# Nanobody mutations against a bacterial glycogen-binding domain

The target is a bacterial AMP-activated protein kinase glycogen-binding domain: MKKSDSNKKKSVEFRLQAEPGKNIFVAGTFNNWNPIKMKQTDKGGGLYTITFHLPPGSHEYKFVVDDDWQIDSKNPETVQNAFGSMNSIVTL

The starting binder is a nanobody of 125 residues: QVQLVESGGGSVQAGGSLRLSCAASGYTSSIRIMGWFRQAPGKEREGVAALNTRTGFTYYADSVKGRFTVSLDNAKNTVYLQMNSLKPEDTALYYCAAARSPGGDPRNPNDFDYWGQGTQVTVSA

Folding the sequences together gives this model.
Amino acid sequence: MKKSDSNKKKSVEFRLQAEPGKNIFVAGTFNNWNPIKMKQTDKGGGLYTITFHLPPGSHEYKFVVDDDWQIDSKNPETVQNAFGSMNSIVTL
Amino acid sequence: QVQLVESGGGSVQAGGSLRLSCAASGYTSSIRIMGWFRQAPGKEREGVAALNTRTGFTYYADSVKGRFTVSLDNAKNTVYLQMNSLKPEDTALYYCAAARSPGGDPRNPNDFDYWGQGTQVTVSA
């Protein structure tokens, strides 16, 4: 990550390890909960990633793995949402 | 790819009741949240009630708690809004909305993917 100016946005990489060939998405407060597909970036090793540039503050998200909405198991930070389930949260 | 059609709106005197229905069709298996928004003239669209289609967890705006009940008939893909003890302040265009994500905020219209045309509710004093 590079601070290029007084800009408020920071680069955030979301990462998920899953079996190769799965449909993996991320959705969160930053994209109005509209799933966007993550890229497999380790040549068949099952690592999926995507990078966003997000302003400072808290950002809630979930991963979608073949239509299954899950928290990020590698991130211990969660919050309860208004529907009684947990979202993952990253604070910048 | 999801269509929502509301019905049940109309005019009623204060203290009365109405039941709104919203039938969903199309790719309804993707829907995780169904809910109701309303918009009075000159006001922002506000979240009224919502239901998580898998868990049954419900949300209600403070202004309607105890008077409105949201429910779902999964067999018919239909969500209902039972509105009791209606007040003139409940007068608005009521919209059915649906979201694919279980993670969003029922108060934020931008977190909903599909919308109905709206049905008018008018409550006279």
């Amino acid at each position: 990550m590079k601070k290029s100016d007084s800009n408020k946005k920071k680069s955030v990489e979301f990462r998920l390890q899953a079996e190769p060939g799965k449909n993996i998405f991320v959705a969160g407060t930053f994209n109005n909960w509209n799933p966007i597909k993550m890229k497999q970036t380790d040549k068949g090793g099952g690592l999926y990633t995507i990078t966003f540039h997000l302003p400072p503050g808290s950002h809630e998200y979930k991963f979608v793995v073949d239509d299954d909405w899950q928290i990020d198991s590698k991130n211990p930070e969660t919050v309860q949402n208004a529907f009684g389930s947990m979202n993952s949260i990253v604070t910048l | 790819q999801v269509q929502l059609v509301e019905s049940g709106g109309g005019s009623v005197q204060a203290g009365g009741s109405l039941r709104l229905s919203c039938a969903a069709s199309g790719y309804t298996s993707s829907i995780r949240i169904m809910g109701w928004f309303r918009q009075a003239p000159g006001k922002e669209r506000e979240g009224v009630a919502a239901l998580n289609t898998r868990t049954g967890f419900t949300y209600y705006a403070d202004s309607v708690k105890g008077r409105f009940t949201v429910s779902l008939d999964n067999a018919k893909n239909t969500v209902y809004l039972q509105m009791n003890s209606l007040k003139p302040e409940d007068t608005a265009l009521y919209y059915c909305a649906a979201a694919r994500s279980p993670g969003g905020d029922p108060r934020n219209p931008n977190d909903f993917d599909y919308w109905g045309q709206g049905t008018q509710v008018t409550v006279s004093a």

The target site includes Trp33, Asn34, Ala82 and Phe83 in loops, and Lys62, Trp69, Asn81, Gly84 and Asn87 in strands. The nanobody's CDR3 loop lies across the two tryptophans, while all three CDRs meet Phe83. Residues are numbered sequentially along each chain, without an antibody numbering scheme.

All structures and outcomes here are model predictions, and experiments might show something different.

## Trial 1: F57Y

F57Y, in CDR2, is predicted to stabilize the complex. The original phenylalanine rests against the target's Phe83 and Gly84, and tyrosine keeps those contacts while also reaching Ala82. It probably preserves the ring's fit while adding a polar tip suited to the edge of an interface. The mutation is carried forward.

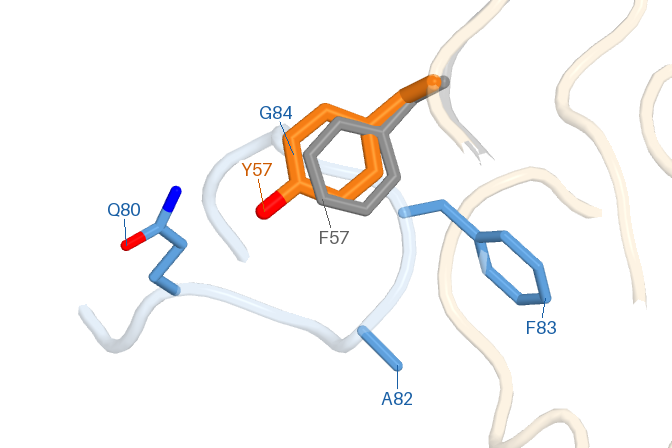
F57Y beside the target's Gln80, Ala82, Phe83 and Gly84, with the old side chain gray, the new one orange and target residues blue. In every panel, a dashed line is a polar contact in that particular model; the discussion ignores those that don't recur across predictions.

## Trial 2: T58P

Next door, T58P scores above the best design so far and is kept. Threonine has no steady target contact, and proline only grazes the target's Ala82. Around it, the binder's Tyr59 now meets Phe83, while Tyr57 loses Ala82 and Pro102 loses its backbone hydrogen bond to Asn81. Proline restricts the backbone, so the benefit may come from how it positions CDR2.

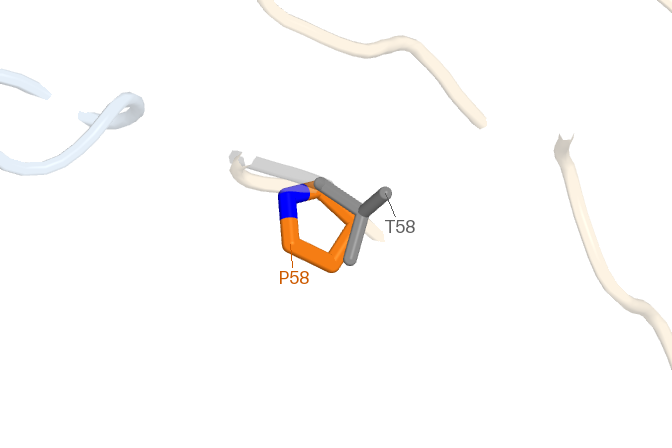
T58P, with no target residue close enough to be drawn.

## Trial 3: D113N

Predicted affinity is essentially unchanged by D113N in CDR3. Aspartate just brushes the target's Asn34, whereas asparagine forms a hydrogen bond with it. Exposed polar groups already bond with water, which may be why the new bond earns so little. Asp113 stays.

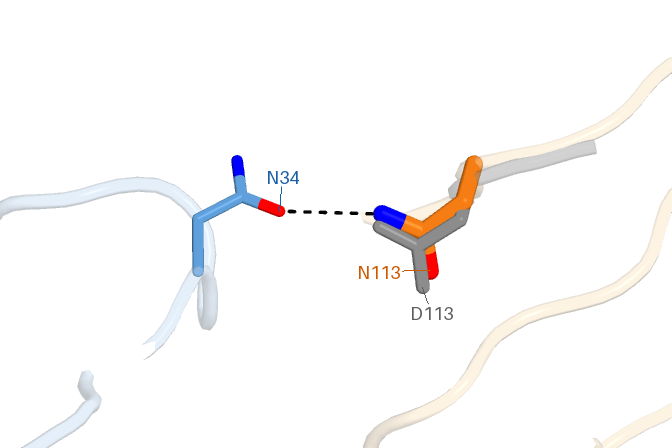
D113N next to the target's Asn34.

## Trial 4: N52W

N52W, in CDR2, is predicted to be severely damaging. The asparagine lies against the target's Phe83, and with tryptophan there the nanobody cannot be placed reliably. The large double ring probably takes up room that Phe83 needs.

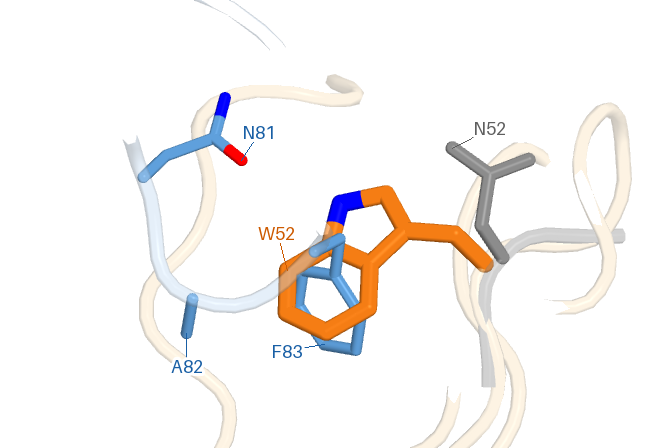
N52W laid onto the earlier design's pose, near the target's Asn81, Ala82 and Phe83.

## Trial 5: Y59M

With Y59M in CDR2, predicted affinity is lower. Tyrosine sits against the target's Phe83, but methionine only skims Phe83 and Ala82. A flexible chain seems a poor substitute for a broad aromatic face.

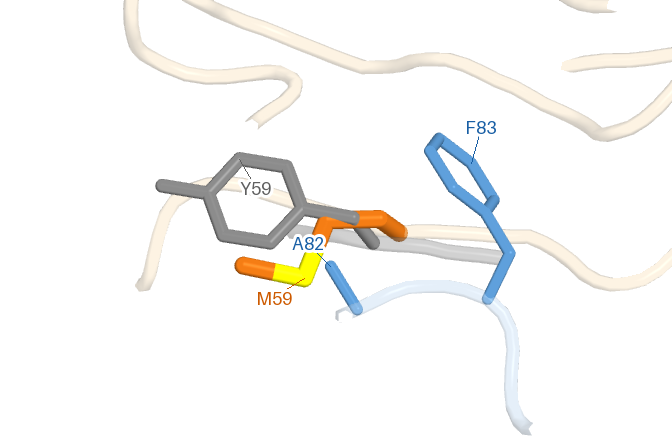
Y59M with the target's Ala82 and Phe83.

## Trial 6: Y57H

Y57H is predicted to be tolerated, without a gain. Histidine keeps tyrosine's contacts with the target's Phe83 and Gly84 and adds a hydrogen bond to the Phe83 backbone. That bond may make up for the smaller ring. Tyr57 remains.

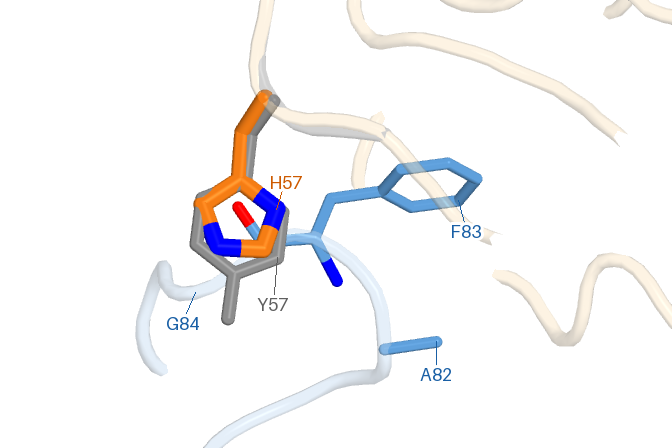
Y57H alongside the target's Ala82, Phe83 and Gly84.

## Trial 7: G103Y

The CDR3 mutation G103Y scores far below the best design so far. Glycine's backbone makes a hydrogen bond to the target's Asn87, while the tyrosine variant has no dependable bound structure. With the backbone this close to the target, there is probably no space for a ring.

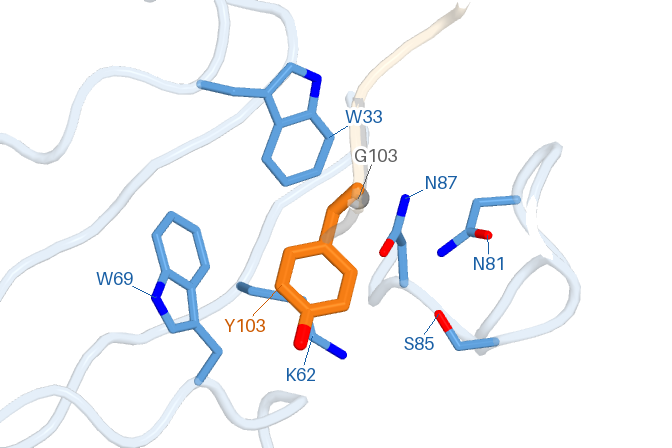
G103Y among the target's Trp33, Lys62, Trp69, Asn81, Ser85 and Asn87.

## Trial 8: P102V

P102V, also in CDR3, is predicted to destabilize the complex. Valine touches the target's Lys62 and Trp69 as proline does, and it restores the backbone hydrogen bond to Asn81. The binder's Arg32 also gains a hydrogen bond to the backbone of the target's Asp67. These contacts do not explain the drop, which may reflect the loss of proline's rigidity.

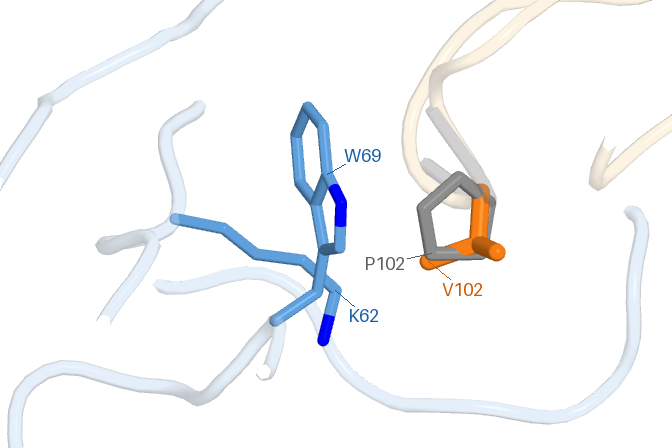
P102V by the target's Lys62 and Trp69.

## Trial 9: S101G

S101G, in CDR3, scores level with the best design so far. Serine nestles against the target's Trp33 and Trp69, while glycine retains only a faint touch on Trp69. Serine's hydroxyl apparently contributes little here, but the mutation is not adopted.

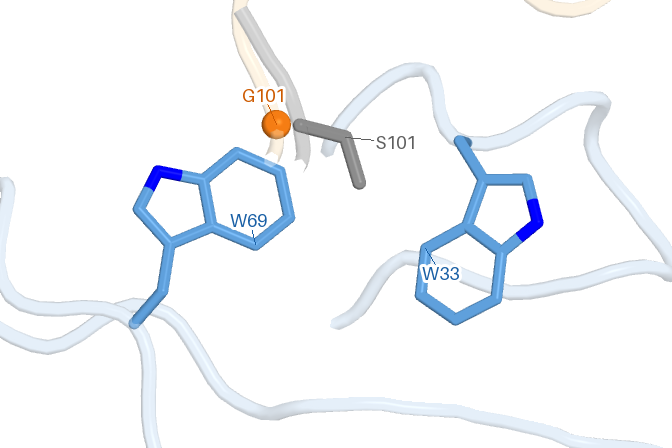
S101G near the target's Trp33 and Trp69.

## Trial 10: D111E

Further along CDR3, D111E leaves predicted affinity about where it was. Aspartate contacts the target's Trp33, and the longer glutamate reaches Asn32 as well. The charge is the same and the extra reach seems unimportant, so Asp111 stays.

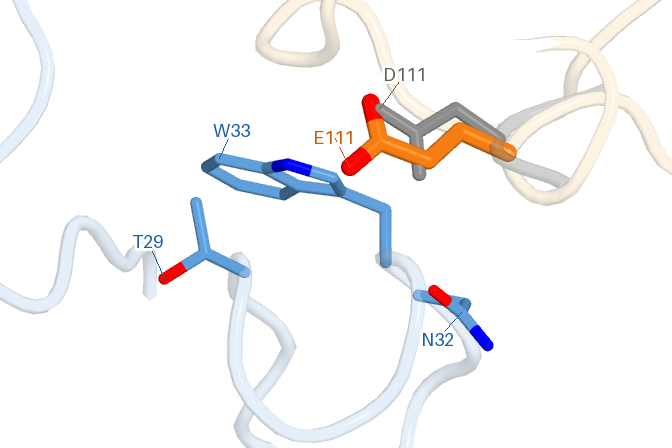
D111E with the target's Thr29, Asn32 and Trp33.

## Trial 11: S101L

Predicted affinity is much lower with S101L. Serine fits against the target's Trp33 and Trp69, but leucine leaves the binding position uncertain. Aromatic surfaces generally welcome hydrophobic partners, so the likely problem is leucine's size.

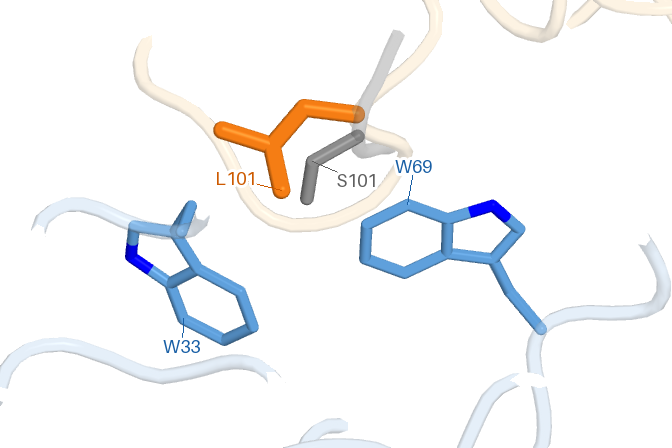
S101L beside the target's Trp33 and Trp69.

## Trial 12: S101A

S101A is predicted to be advantageous and joins the design. Alanine touches the target's Trp33 and Trp69, just as serine does. Its methyl group plausibly offers the rings a nonpolar surface, which glycine lacks, without burying a hydroxyl or demanding leucine's space.

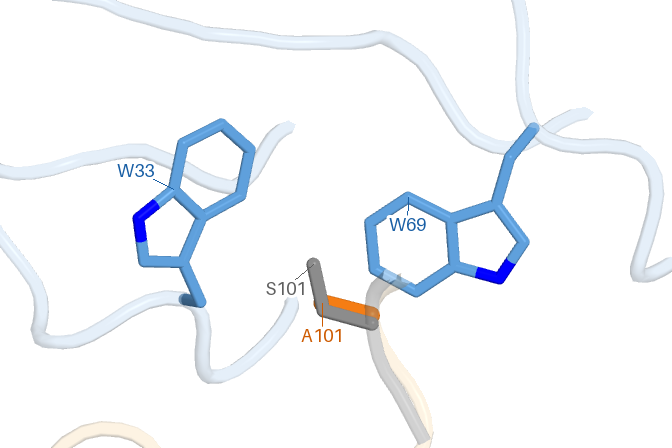
S101A against the target's Trp33 and Trp69.

## Trial 13: A101I

A101I is predicted to destabilize the complex greatly. Alanine's fit against the target's Trp33 and Trp69 gives way to a model with no trustworthy binding arrangement. Isoleucine branches right beside the backbone and, like leucine, appears too large.

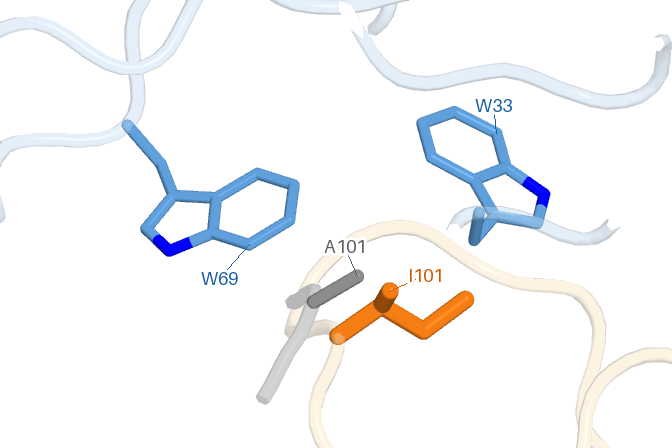
A101I at the target's Trp33 and Trp69.

## Trial 14: D113N

Tried again with Ala101 in place, D113N is predicted to be neutral. Aspartate now has no steady target contact, and asparagine again forms a hydrogen bond with the target's Asn34. Meanwhile, the binder's Arg100 loses a backbone hydrogen bond to Trp69, and its Asn110 loses touch with the target's Asn32. The changes may offset each other, and Asp113 is retained.

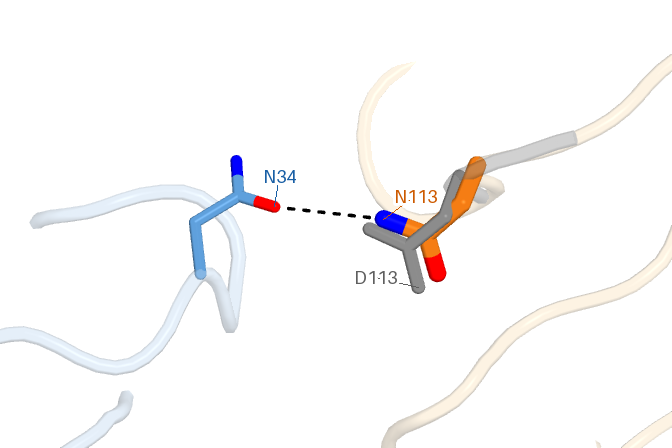
D113N and the target's Asn34.

## Trial 15: Y59W

Y59W scores about the same as the best design so far. Tryptophan preserves tyrosine's contact with the target's Phe83 and extends to Ala82. Together with the methionine result, this suggests that an aromatic face matters here and that a larger one adds little. Tyr59 stays.

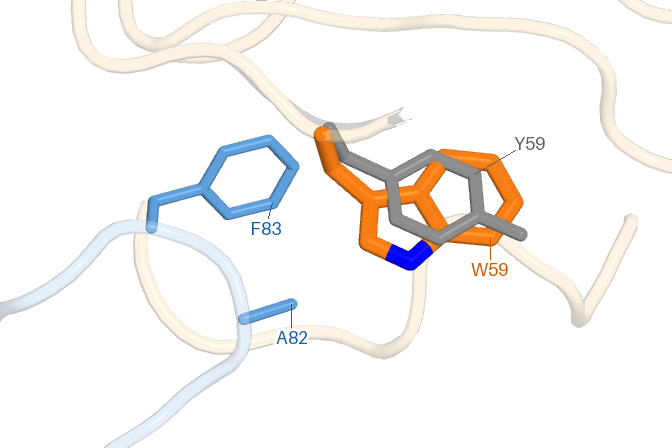
Y59W next to the target's Ala82 and Phe83.

## Trial 16: G103W

G103W is predicted to be highly damaging. Where glycine's backbone bonds to the target's Asn87, tryptophan yields no convincing complex. As with tyrosine, the ring may crowd the site or prevent a backbone turn that glycine makes easily.

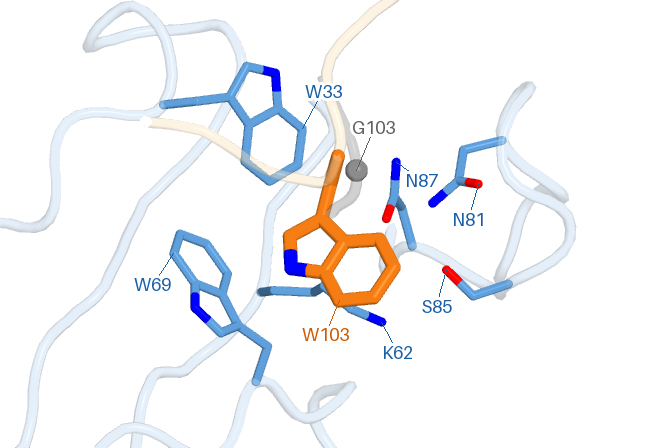
G103W amid the target's Trp33, Lys62, Trp69, Asn81, Ser85 and Asn87.

## Trial 17: P109E

P109E, in CDR3, is predicted to be tolerated but brings no advantage. Neither residue makes steady contact with the target, which may explain the indifference. The binder's Arg100 loses its backbone bond to Trp69 and Asn110 slips away from the target's Asn32, at no evident cost. Pro109 remains.

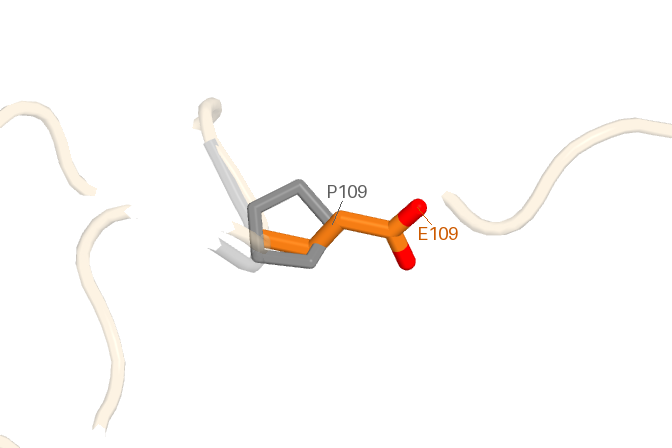
P109E, with no target residue near enough to be shown.

## Trial 18: A101H

With A101H, the nanobody scores far below the best design so far. Histidine still touches the target's Trp33 and Trp69, but contacts shift elsewhere. The binder's Asn52 and Tyr59 lose Phe83, and Arg100 loses its backbone bond to Trp69. In exchange, Tyr57 reaches Ala82 and Pro102 regains its backbone bond to Asn81. Fitting a ring here seems to push the nanobody out of position, with effects as far away as CDR2.

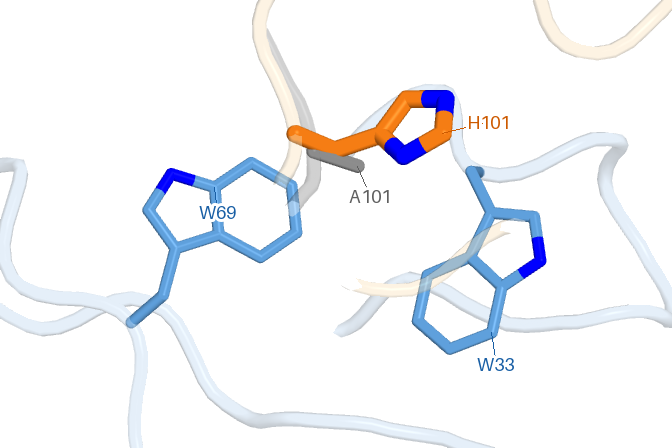
A101H close to the target's Trp33 and Trp69.

## Trial 19: Y57R

Predicted affinity is lower for Y57R. Arginine keeps tyrosine's contact with the target's Phe83 but gives up Gly84. A flexible, charged chain probably covers this stretch less well than the rings of phenylalanine, tyrosine or histidine.

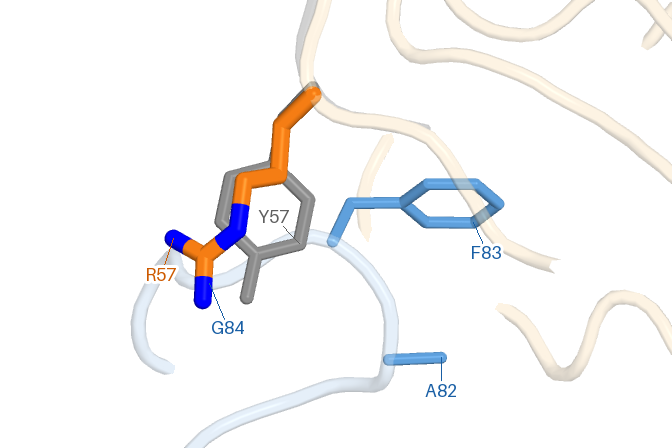
Y57R near the target's Ala82, Phe83 and Gly84.

## The final design

The best design overall combines F57Y, T58P and S101A. It scores far above the starting nanobody, and its interface is predicted with confidence.

Its sequence is: QVQLVESGGGSVQAGGSLRLSCAASGYTSSIRIMGWFRQAPGKEREGVAALNTRTGYPYYADSVKGRFTVSLDNAKNTVYLQMNSLKPEDTALYYCAAARAPGGDPRNPNDFDYWGQGTQVTVSA

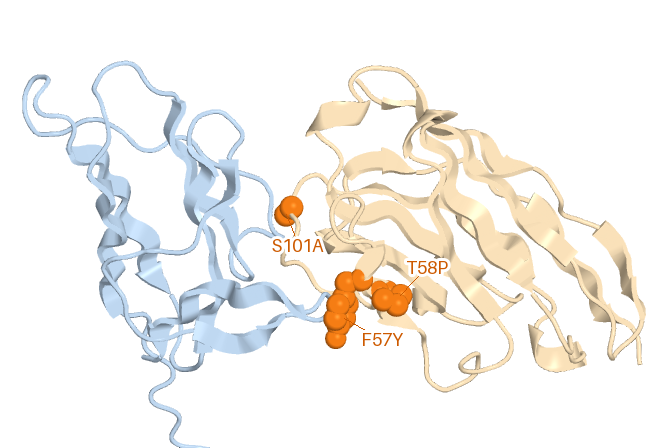
The whole final complex, with the target pale blue, the binder pale orange and side chains that differ from the start as orange spheres.

## What this target wants from a binder

The predictions favor a close fit around the target's Phe83, supplied by the binder's Ile33, Ala50, Asn52, Tyr57, Tyr59 and Pro106. Aromatic side chains do best at 57 (tyrosine or histidine) and 59 (tyrosine or tryptophan), with proline between them at 58.

Near the target's Trp33 and Trp69, they favor a compact CDR3: alanine at 101, proline at 102 and glycine at 103, whose backbone bonds to Asn87. The binder's Arg100, never varied, bonds to the target's Asn34 and Trp69 and rests against Pro35. Asn110 and Asp111 meet the target's Asn32 and Trp33, and positions 109, 111 and 113 accept the polar replacements tried without benefit.

The main thing to avoid is bulk at binder positions 52, 101 and 103, followed by flexible chains in place of the rings at 57 and 59. Extra hydrogen bonds alone are a poor guide, since in these models they often come with no gain in affinity.